User: A leucine follows a cysteine and a proline in a loop of my target, the high-potential iron-sulfur protein from Rubrivivax gelatinosus. What would suit this surface in an antibody Fv?

Target: APVDEKNPQAVALGYVSDAAKADKAKYKQFVAGSHCGNCALFQGKATDAVGGCPLFAGKQVANKGWCSAWAKKA

Starting Fv: VH: QVQLVQSGAEVKKPGASVKVSCKAFGYTFTNHLIHWVRQAPGQGLEWVGWIYPRIGFTNYAQKFQGRVTMTRDTSISTAYMELSRLRSDDTAVYYCARSDLRTQKDEIWGQGTMVTVSS VL: DIQMTQSPSSVSASVGDRVTIACRASESVNKFLNWYQQRPGKAPQLLIYAASNLDSGVPSRFSGSGSGTDFTLTINSLQPEDFATYYCQQYYGSSTTFGGGTKLEIK

Predicted structure:
């Protein structure tokens, strides 16, 4: 099931299903071009439309999404 | 070279709290999850929870919700697990383990910390 | 939480034997399953991740298979150092659970 953006955990992390809608005023750490698909936590292929994320138990994040926990892949 | 080093054994009375530390060496602390797993004498492995050190985000096994707190200090690459209102069946070896963010494999384990709860 | 059931709880086998250990999940965990070996008095050590991938340095006599709810760990040509307890671990979603363990005893 997809992550519900209104879920309290999603709100706390600033999760949006489209990185273009990230609250860059609140999250100054936002990196241009960052999204779930290129995040170290993304559980899927970079080309998959959705994938898993350990921060959202049993749910899928959008590849194009973003949250404040985004980390560059090593 | 990559290792997790835990604090020493603890003996506690019922009702007390214990805080176990887990210091990371040889890798970027904020790029992995830290899982806490315990093992009572003669028993199997039991997951307690994990922490994502980059942001301090935690997830606890339901059994421990309300009694466990996991924290970290990124400046010294150290994770902590505190368990409160201890009882005798909390006697166990408590392990920390580094989990890969993508695959969640626990490839590096600490040496374990024995926590004994007795009157 | 997803429950993991391991079988058998113990097995006795001879050096050179082929041993198969099973792990069943209460609901699908896709391929998000790891296998660990634990020798007495030691921390667990990873053997297999994502159901079938051998961790670095693990002997090729170990293999893993399965997906969904049914998984197996196979040890081909059992060696004396393989005496240990083996655990499966699912990591589907944010929570994780371990199987009850399988103690492997050398005859």
């Amino acid at each position: 099931a997809p992550v519900d953006e209104k879920n309290p955990q999603a709100v706390a992390l600033g999760y949006v299903s489209d990185a273009a809608k990230a609250d860059k005023a609140k999250y100054k750490q936002f990196v241009a071009g960052s999204h779930c698909g290129n995040c170290a936590l993304f559980q899927g292929k970079a080309t998959d439309a959705v994938g898993g994320c350990p921060l959202f138990a049993g749910k899928q994040v959008a590849n194009k999404g973003w949250c404040s926990a985004w980390a560059k892949k090593a | 070279q990559v290792q997790l080093v835990q604090s020493g054994a603890e003996v506690k009375k019922p009702g007390a709290s214990v805080k176990v530390s887990c210091k990371a060496f040889g890798y970027t602390f904020t790029n992995h999850l830290i899982h806490w797993v315990r093992q009572a004498p003669g028993q199997g492995l039991e997951w307690v929870g994990w922490i994502y050190p980059r942001i301090g985000f935690t997830n606890y096994a339901q059994k421990f919700q309300g009694r466990v707190t996991m924290t970290r200090d990124t400046s010294i690459s150290t994770a902590y697990m505190e368990l409160s209102r201890l009882r005798s069946d909390d006697t166990a070896v408590y392990y920390c383990a580094r989990s890969d963010l993508r695959t969640q494999k626990d490839e590096i384990w600490g040496q374990g910390t024995m926590v004994t709860v007795s009157s | 939480d997803i429950q993991m059931t391991q079988s058998p709880s113990s097995v006795s086998a001879s050096v050179g034997d082929r041993v198969t250990i099973a792990c069943r999940a209460s609901e699908s965990v896709n391929k998000f399953l790891n296998w660990y070996q634990q020798r007495p008095g030691k921390a667990p050590q990873l053997l297999i991740y994502a159901a079938s991938n051998l961790d670095s340095g693990v002997p090729s006599r170990f293999s893993g298979s399965g997906s969904g709810t049914d998984f197996t760990l196979t040890i081909n040509s059992l060696q004396p150092e393989d005496f240990a307890t083996y655990y499966c671990q699912q990591y589907y979603g944010s929570s994780t659970t371990f199987g009850g363990g399988t103690k492997l005893e050398i005859k």

Model: We can compare each trial with the parent sequence, meaning the best design so far, numbering residues sequentially along each chain. All structures and binding effects here are computed, with no experimental test. The starting Fv has no reliably modelled position on the target.

User: What does heavy-chain p.Tyr52Ser/p.Arg54Trp/p.Phe57Met/p.Leu101Tyr do, across CDR-H2 and CDR-H3?

Model: It is predicted to impair binding. Aromatic rings leave two positions and appear at two others, but neither design docks convincingly, so contacts cannot explain the loss.

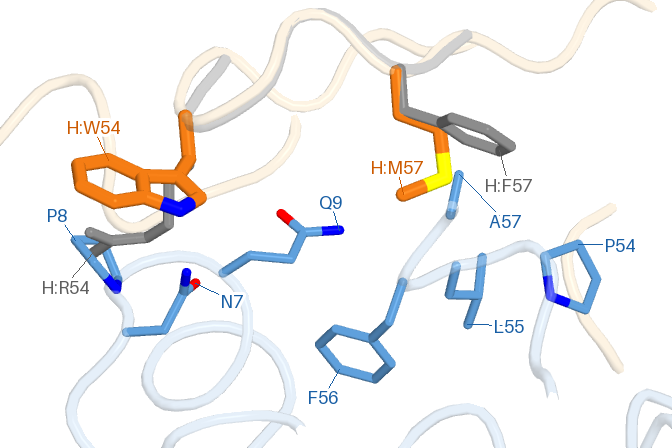
Heavy-chain p.Arg54Trp/p.Phe57Met near target Gln9 and Leu55, with the old binder laid onto the new pose, old side chains gray, new ones orange and target residues blue. Each close-up shows one of several predicted models, with close polar atoms joined by dashes; the description keeps to bonds found in a majority of the models.

User: And heavy-chain p.Arg102Leu with light-chain p.Gly93Leu, in the two CDR3 loops?

Model: Predicted binding is reduced. Leucines replace a positive charge and a flexible glycine, but the pose stays uncertain and offers no explanation.

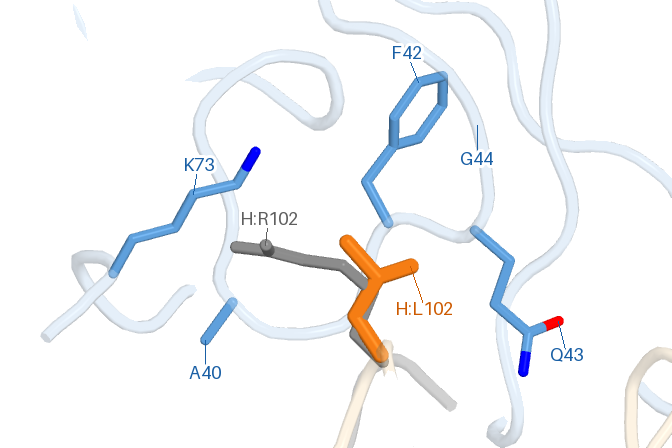
Heavy-chain p.Arg102Leu near target Ala40, Gln43 and Lys73.

User: What about heavy-chain p.Ile55Phe/p.Phe57Tyr/p.Arg102Met/p.Gln104Leu?

Model: This set is predicted to weaken binding. CDR-H2 becomes bulkier and CDR-H3 more hydrophobic, again without a dependable pose to interpret. The starting design remains the parent sequence.

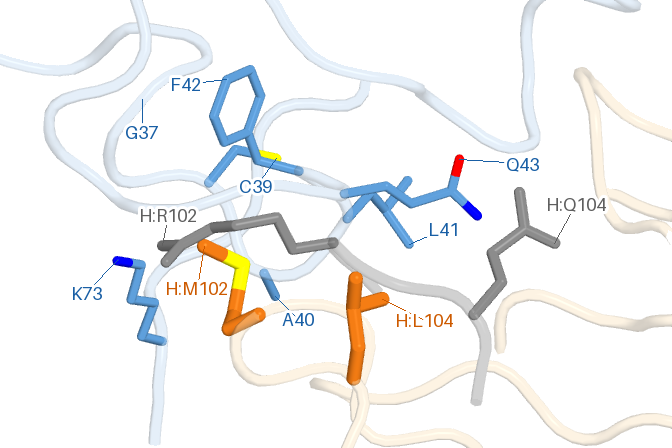
Heavy-chain p.Arg102Met/p.Gln104Leu near target Leu41 and Gln43, with the old binder overlaid on the new pose.

User: How does heavy-chain p.Leu33Phe/p.Lys105Arg fare?

Model: Predicted binding is improved, and this becomes the parent sequence. A credible pose emerges, with heavy-chain Phe33 in CDR-H1 resting against target Pro54, while Arg105 in CDR-H3 makes no consistent contact. Aromatic rings often pair well with proline, which makes phenylalanine the plausible contributor, but the substitutions arrive together and neither can be credited alone.

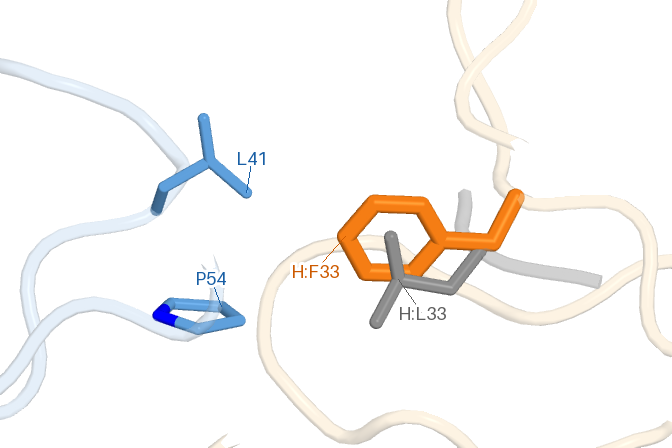
Heavy-chain p.Leu33Phe beside target Leu41 and Pro54.

User: What happens with heavy-chain p.Asp106Ala alone, in CDR-H3?

Model: It is predicted to be helpful and is carried forward. Neither aspartate nor alanine steadily touches the target, so contacts do not explain the gain. Removing the negative charge might alter the loop's shape or electrostatics.

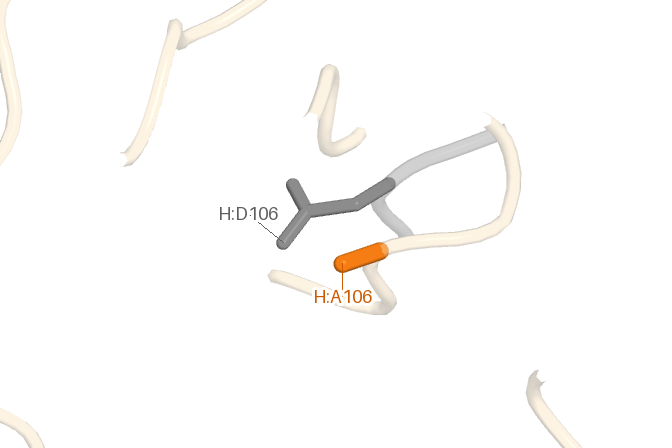
Heavy-chain p.Asp106Ala, with no target residue near enough to draw.

User: And heavy-chain p.Leu101Val with light-chain p.Gly93Val?

Model: Predicted affinity decreases sharply. In the parent sequence, heavy-chain Leu101 lies against target Leu41, and light-chain Gly93 grazes target Pro54, Ala57 and Gly58. With the valines, the pose becomes unreliable. The shorter side chain may fail to reach Leu41, or a branched residue may crowd the space glycine occupies; this trial cannot separate the two.

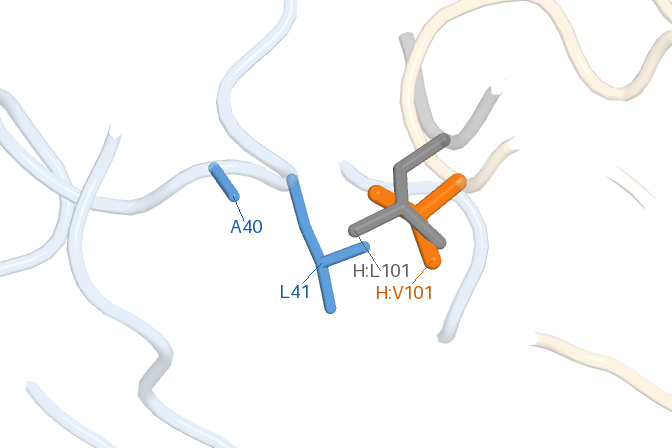
Heavy-chain p.Leu101Val beside target Ala40 and Leu41.

User: What about heavy-chain p.Trp50Leu/p.Leu101His with light-chain p.Gly93Trp/p.Ser94Met?

Model: The combination is predicted to impair binding severely. Beforehand, heavy-chain Trp50 in CDR-H2 meets target Leu55, heavy-chain Leu101 meets target Leu41, and both CDR-L3 residues brush target Pro54 and Ala57. Afterwards, no trustworthy pose remains. Like the previous trial, this replaces heavy-chain Leu101 and enlarges light-chain Gly93, suggesting that at least one of them is sensitive.

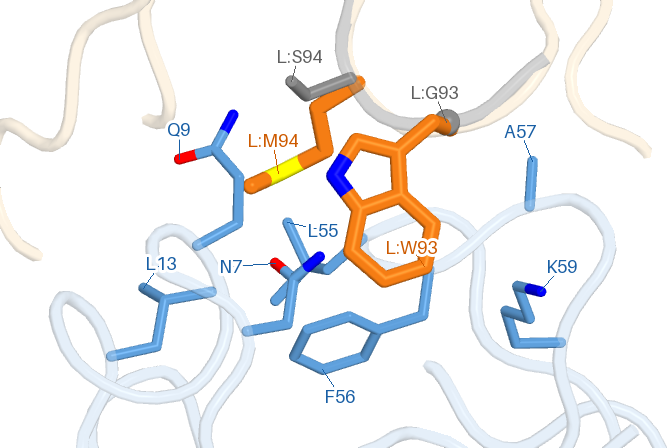
Light-chain p.Gly93Trp/p.Ser94Met near target Leu55, Phe56 and Ala57, with the old binder overlaid on the new pose.

User: What comes of heavy-chain p.Ile55Val/p.Phe57Gln/p.Arg102Glu with light-chain p.Phe32Arg?

Model: These are predicted to strengthen binding, and all four enter the parent sequence. Where heavy-chain Phe57 simply leans on target Gln9 and Leu55, glutamine hydrogen-bonds to Gln9 and the Leu55 backbone while still touching that leucine. Its amide can both donate and accept hydrogen bonds, which suits this partly polar patch. Heavy-chain Val55 keeps isoleucine's contact with target Ala69 and adds Leu13.

Heavy-chain Arg102 has packing and a backbone hydrogen bond with target Gln43, whereas glutamate only skims target Ala40 and Lys73. Light-chain Arg32 in CDR-L1 now reaches Gln43, where phenylalanine has no steady partner. Heavy-chain Phe33, Trp50 and Tyr52 also gain contacts with target Leu41, Pro54 and Leu55, respectively. The fit appears closer overall, though no single substitution is isolated.

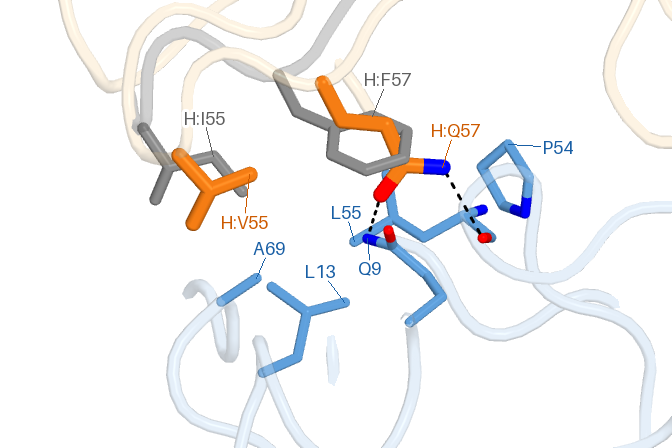
Heavy-chain p.Ile55Val/p.Phe57Gln among target Gln9, Leu13, Leu55 and Ala69.

User: And heavy-chain p.Asn31Lys/p.Gly56Asp, in CDR-H1 and CDR-H2?

Model: Predicted binding is essentially unchanged, so the parent sequence stays. Neither position engages the target before or after. Heavy-chain Arg54 gains hydrogen bonds to the target backbone at Ser68, Ala69 and Trp70, while heavy-chain Tyr52 loses its bond to Ala69 and its packing against target Leu41 and Leu55. These shifts may offset each other.

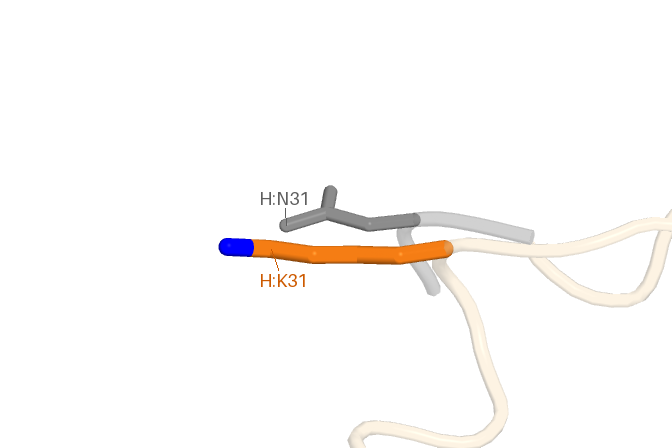
Heavy-chain p.Asn31Lys, with no target residue close enough to show.

User: How about heavy-chain p.Tyr52Phe with light-chain p.Arg32Leu?

Model: The pair is predicted to be harmful. Lacking tyrosine's hydroxyl, heavy-chain Phe52 touches target Leu55 and Ala69 but cannot hydrogen-bond to the Ala69 backbone, and it loses Leu41. Light-chain Leu32 gives up arginine's contact with target Gln43, and light-chain Ser94 loses its bond to target Pro54. New contacts from heavy-chain Phe33, Arg54 and Glu102 apparently do not compensate. Either substitution could be responsible.

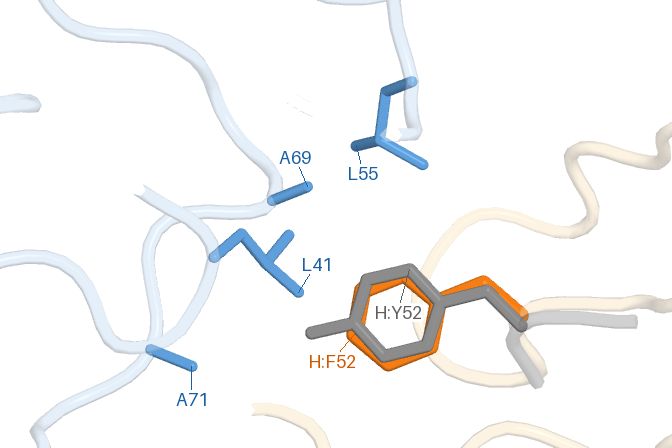
Heavy-chain p.Tyr52Phe among target Leu41, Leu55 and Ala69.

User: What does heavy-chain p.Trp50Val with light-chain p.Ser94Met do?

Model: It is predicted to be harmless, but is not kept. Valine loses tryptophan's contacts with target Pro54 and Leu55. Light-chain Met94 lies against both, where serine touches Pro54 and Ala57, and it holds a hydrogen bond to the Pro54 backbone through its own backbone. Methionine may therefore cover the hydrophobic surface that tryptophan vacates. Elsewhere, light-chain Tyr92 gains contacts with target Ala57 and Gly58, while hydrogen bonds to target Gln9 and Gln43 disappear.

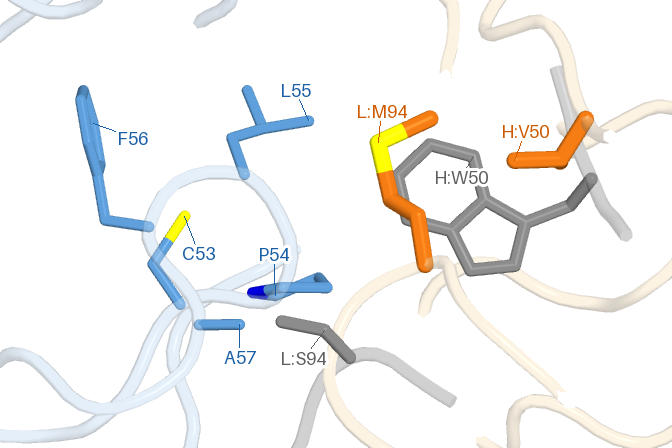
Heavy-chain p.Trp50Val and light-chain p.Ser94Met around target Pro54, Leu55 and Ala57.

User: And the reversion, heavy-chain p.Gln57Phe, by itself?

Model: Predicted affinity decreases slightly. The ring still touches target Gln9 and Leu55 but cannot make glutamine's hydrogen bonds. Because this substitution is isolated, it suggests a modest advantage for the amide over packing alone.

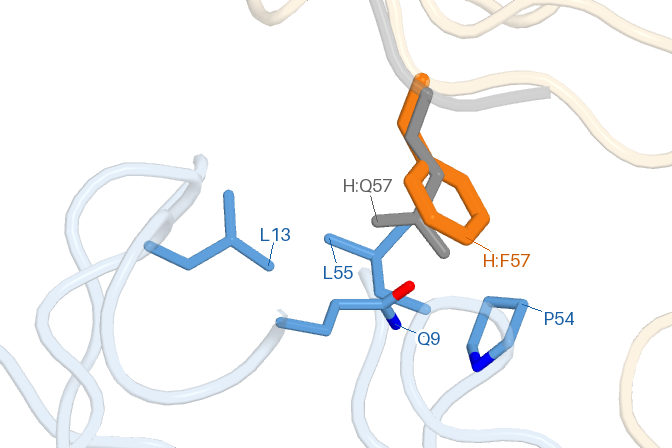
Heavy-chain p.Gln57Phe beside target Gln9 and Leu55.

User: What if it comes as heavy-chain p.Arg54Lys/p.Gln57Phe?

Model: Predicted binding is about unchanged, and the parent sequence stands. Heavy-chain Phe57 again lacks the hydrogen bonds, now resting on target Gln9 and Leu13. Heavy-chain Lys54 retains arginine's contact with target Ala69 and adds a bond to the Trp70 backbone. That may offset phenylalanine's small cost, even though heavy-chain Tyr52 loses its bond to Ala69.

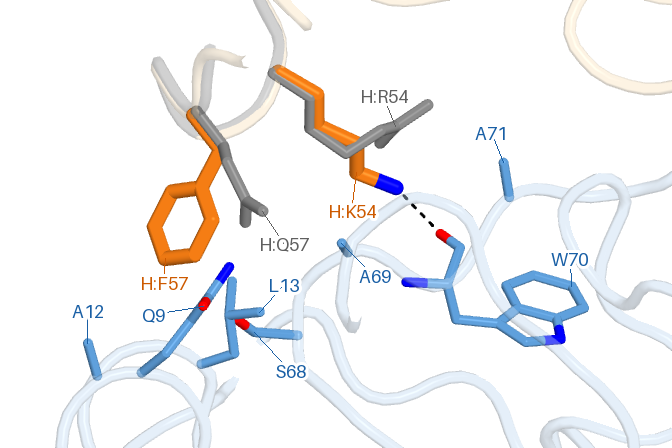
Heavy-chain p.Arg54Lys/p.Gln57Phe near target Gln9, Leu13, Ala69 and Trp70.

User: What about heavy-chain p.Gln57Glu with light-chain p.Lys31Asp/p.Asp55Glu/p.Thr96Phe?

Model: Together they are predicted to weaken binding. Heavy-chain Glu57 keeps the hydrogen bond to target Gln9 but loses the one to the Leu55 backbone, perhaps because a carboxylate cannot donate. Heavy-chain Tyr52 and light-chain Ser94 also lose their bonds to the target backbone. The substituted light-chain positions, one in each CDR, have no stable target contact before or after, though indirect effects remain possible.

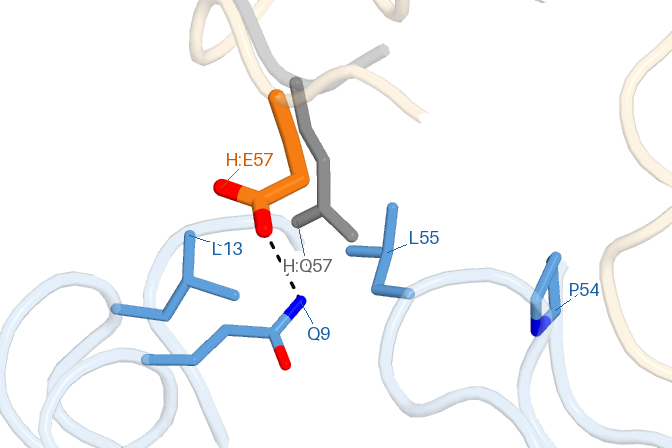
Heavy-chain p.Gln57Glu beside target Gln9 and Leu55.

User: And heavy-chain p.Trp50Phe/p.Tyr52Thr/p.Val55Trp/p.Glu102Phe?

Model: Predicted binding is greatly reduced. In the parent sequence, the three CDR-H2 residues cover target Leu13, Leu41, Pro54, Leu55 and Ala69, while heavy-chain Glu102 is peripheral. The variant cannot be placed with confidence. Shrinking two aromatics while adding bulky rings elsewhere may spoil the fit, but the individual effects are unresolved.

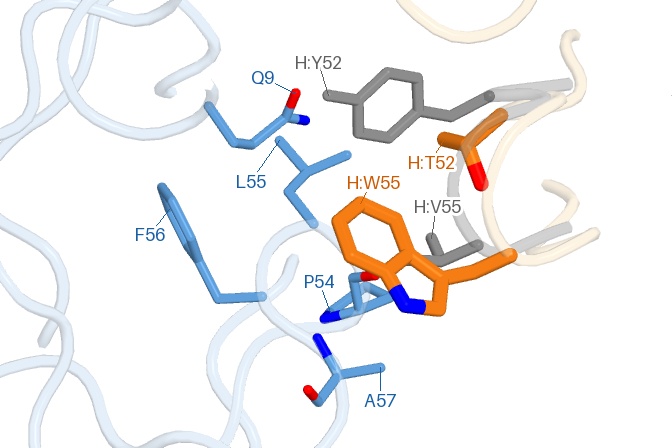
Heavy-chain p.Tyr52Thr/p.Val55Trp near target Gln9, Pro54 and Leu55, with the old binder overlaid on the new pose.

User: Which design is best overall, and what does this target want?

Model: The best carries heavy-chain p.Leu33Phe/p.Ile55Val/p.Phe57Gln/p.Arg102Glu/p.Lys105Arg/p.Asp106Ala and light-chain p.Phe32Arg. Its predicted binding is greatly improved over the start, with moderate confidence in the modelled interface.

Its sequence: VH: QVQLVQSGAEVKKPGASVKVSCKAFGYTFTNHFIHWVRQAPGQGLEWVGWIYPRVGQTNYAQKFQGRVTMTRDTSISTAYMELSRLRSDDTAVYYCARSDLETQRAEIWGQGTMVTVSS VL: DIQMTQSPSSVSASVGDRVTIACRASESVNKRLNWYQQRPGKAPQLLIYAASNLDSGVPSRFSGSGSGTDFTLTINSLQPEDFATYYCQQYYGSSTTFGGGTKLEIK

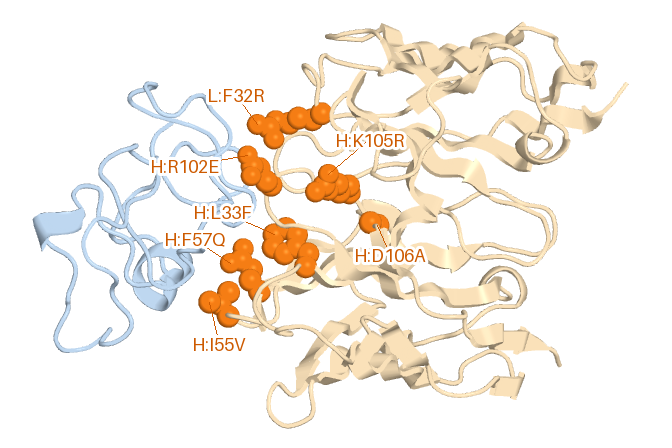
The whole final complex, with the target pale blue, the binder pale orange and side chains that differ from the start as orange spheres.

The predictions favor hydrophobic cover for target Leu41, Pro54 and Leu55, supplied by heavy-chain Phe33, Trp50, Tyr52 and Leu101. Trp50 appears replaceable when light-chain Met94 covers the same surface. Compact heavy-chain Val55 fits beside target Leu13 and Ala69.

Around that core, they favor polar groups: an amide at heavy-chain position 57 for target Gln9 and the Leu55 backbone, and light-chain Arg32 beside target Gln43. Heavy-chain Tyr52 and light-chain Ser94 also bond to the target backbone, although some variants lose the tyrosine's bond at no net predicted cost. Away from the contacts, alanine is preferred to aspartate at heavy-chain position 106.

They disfavor replacing heavy-chain Leu101 while enlarging light-chain Gly93, removing the polar groups of heavy-chain Tyr52 and light-chain Arg32 together, and extensively redistributing bulk across CDR-H2. Each of these cautions rests on combined substitutions.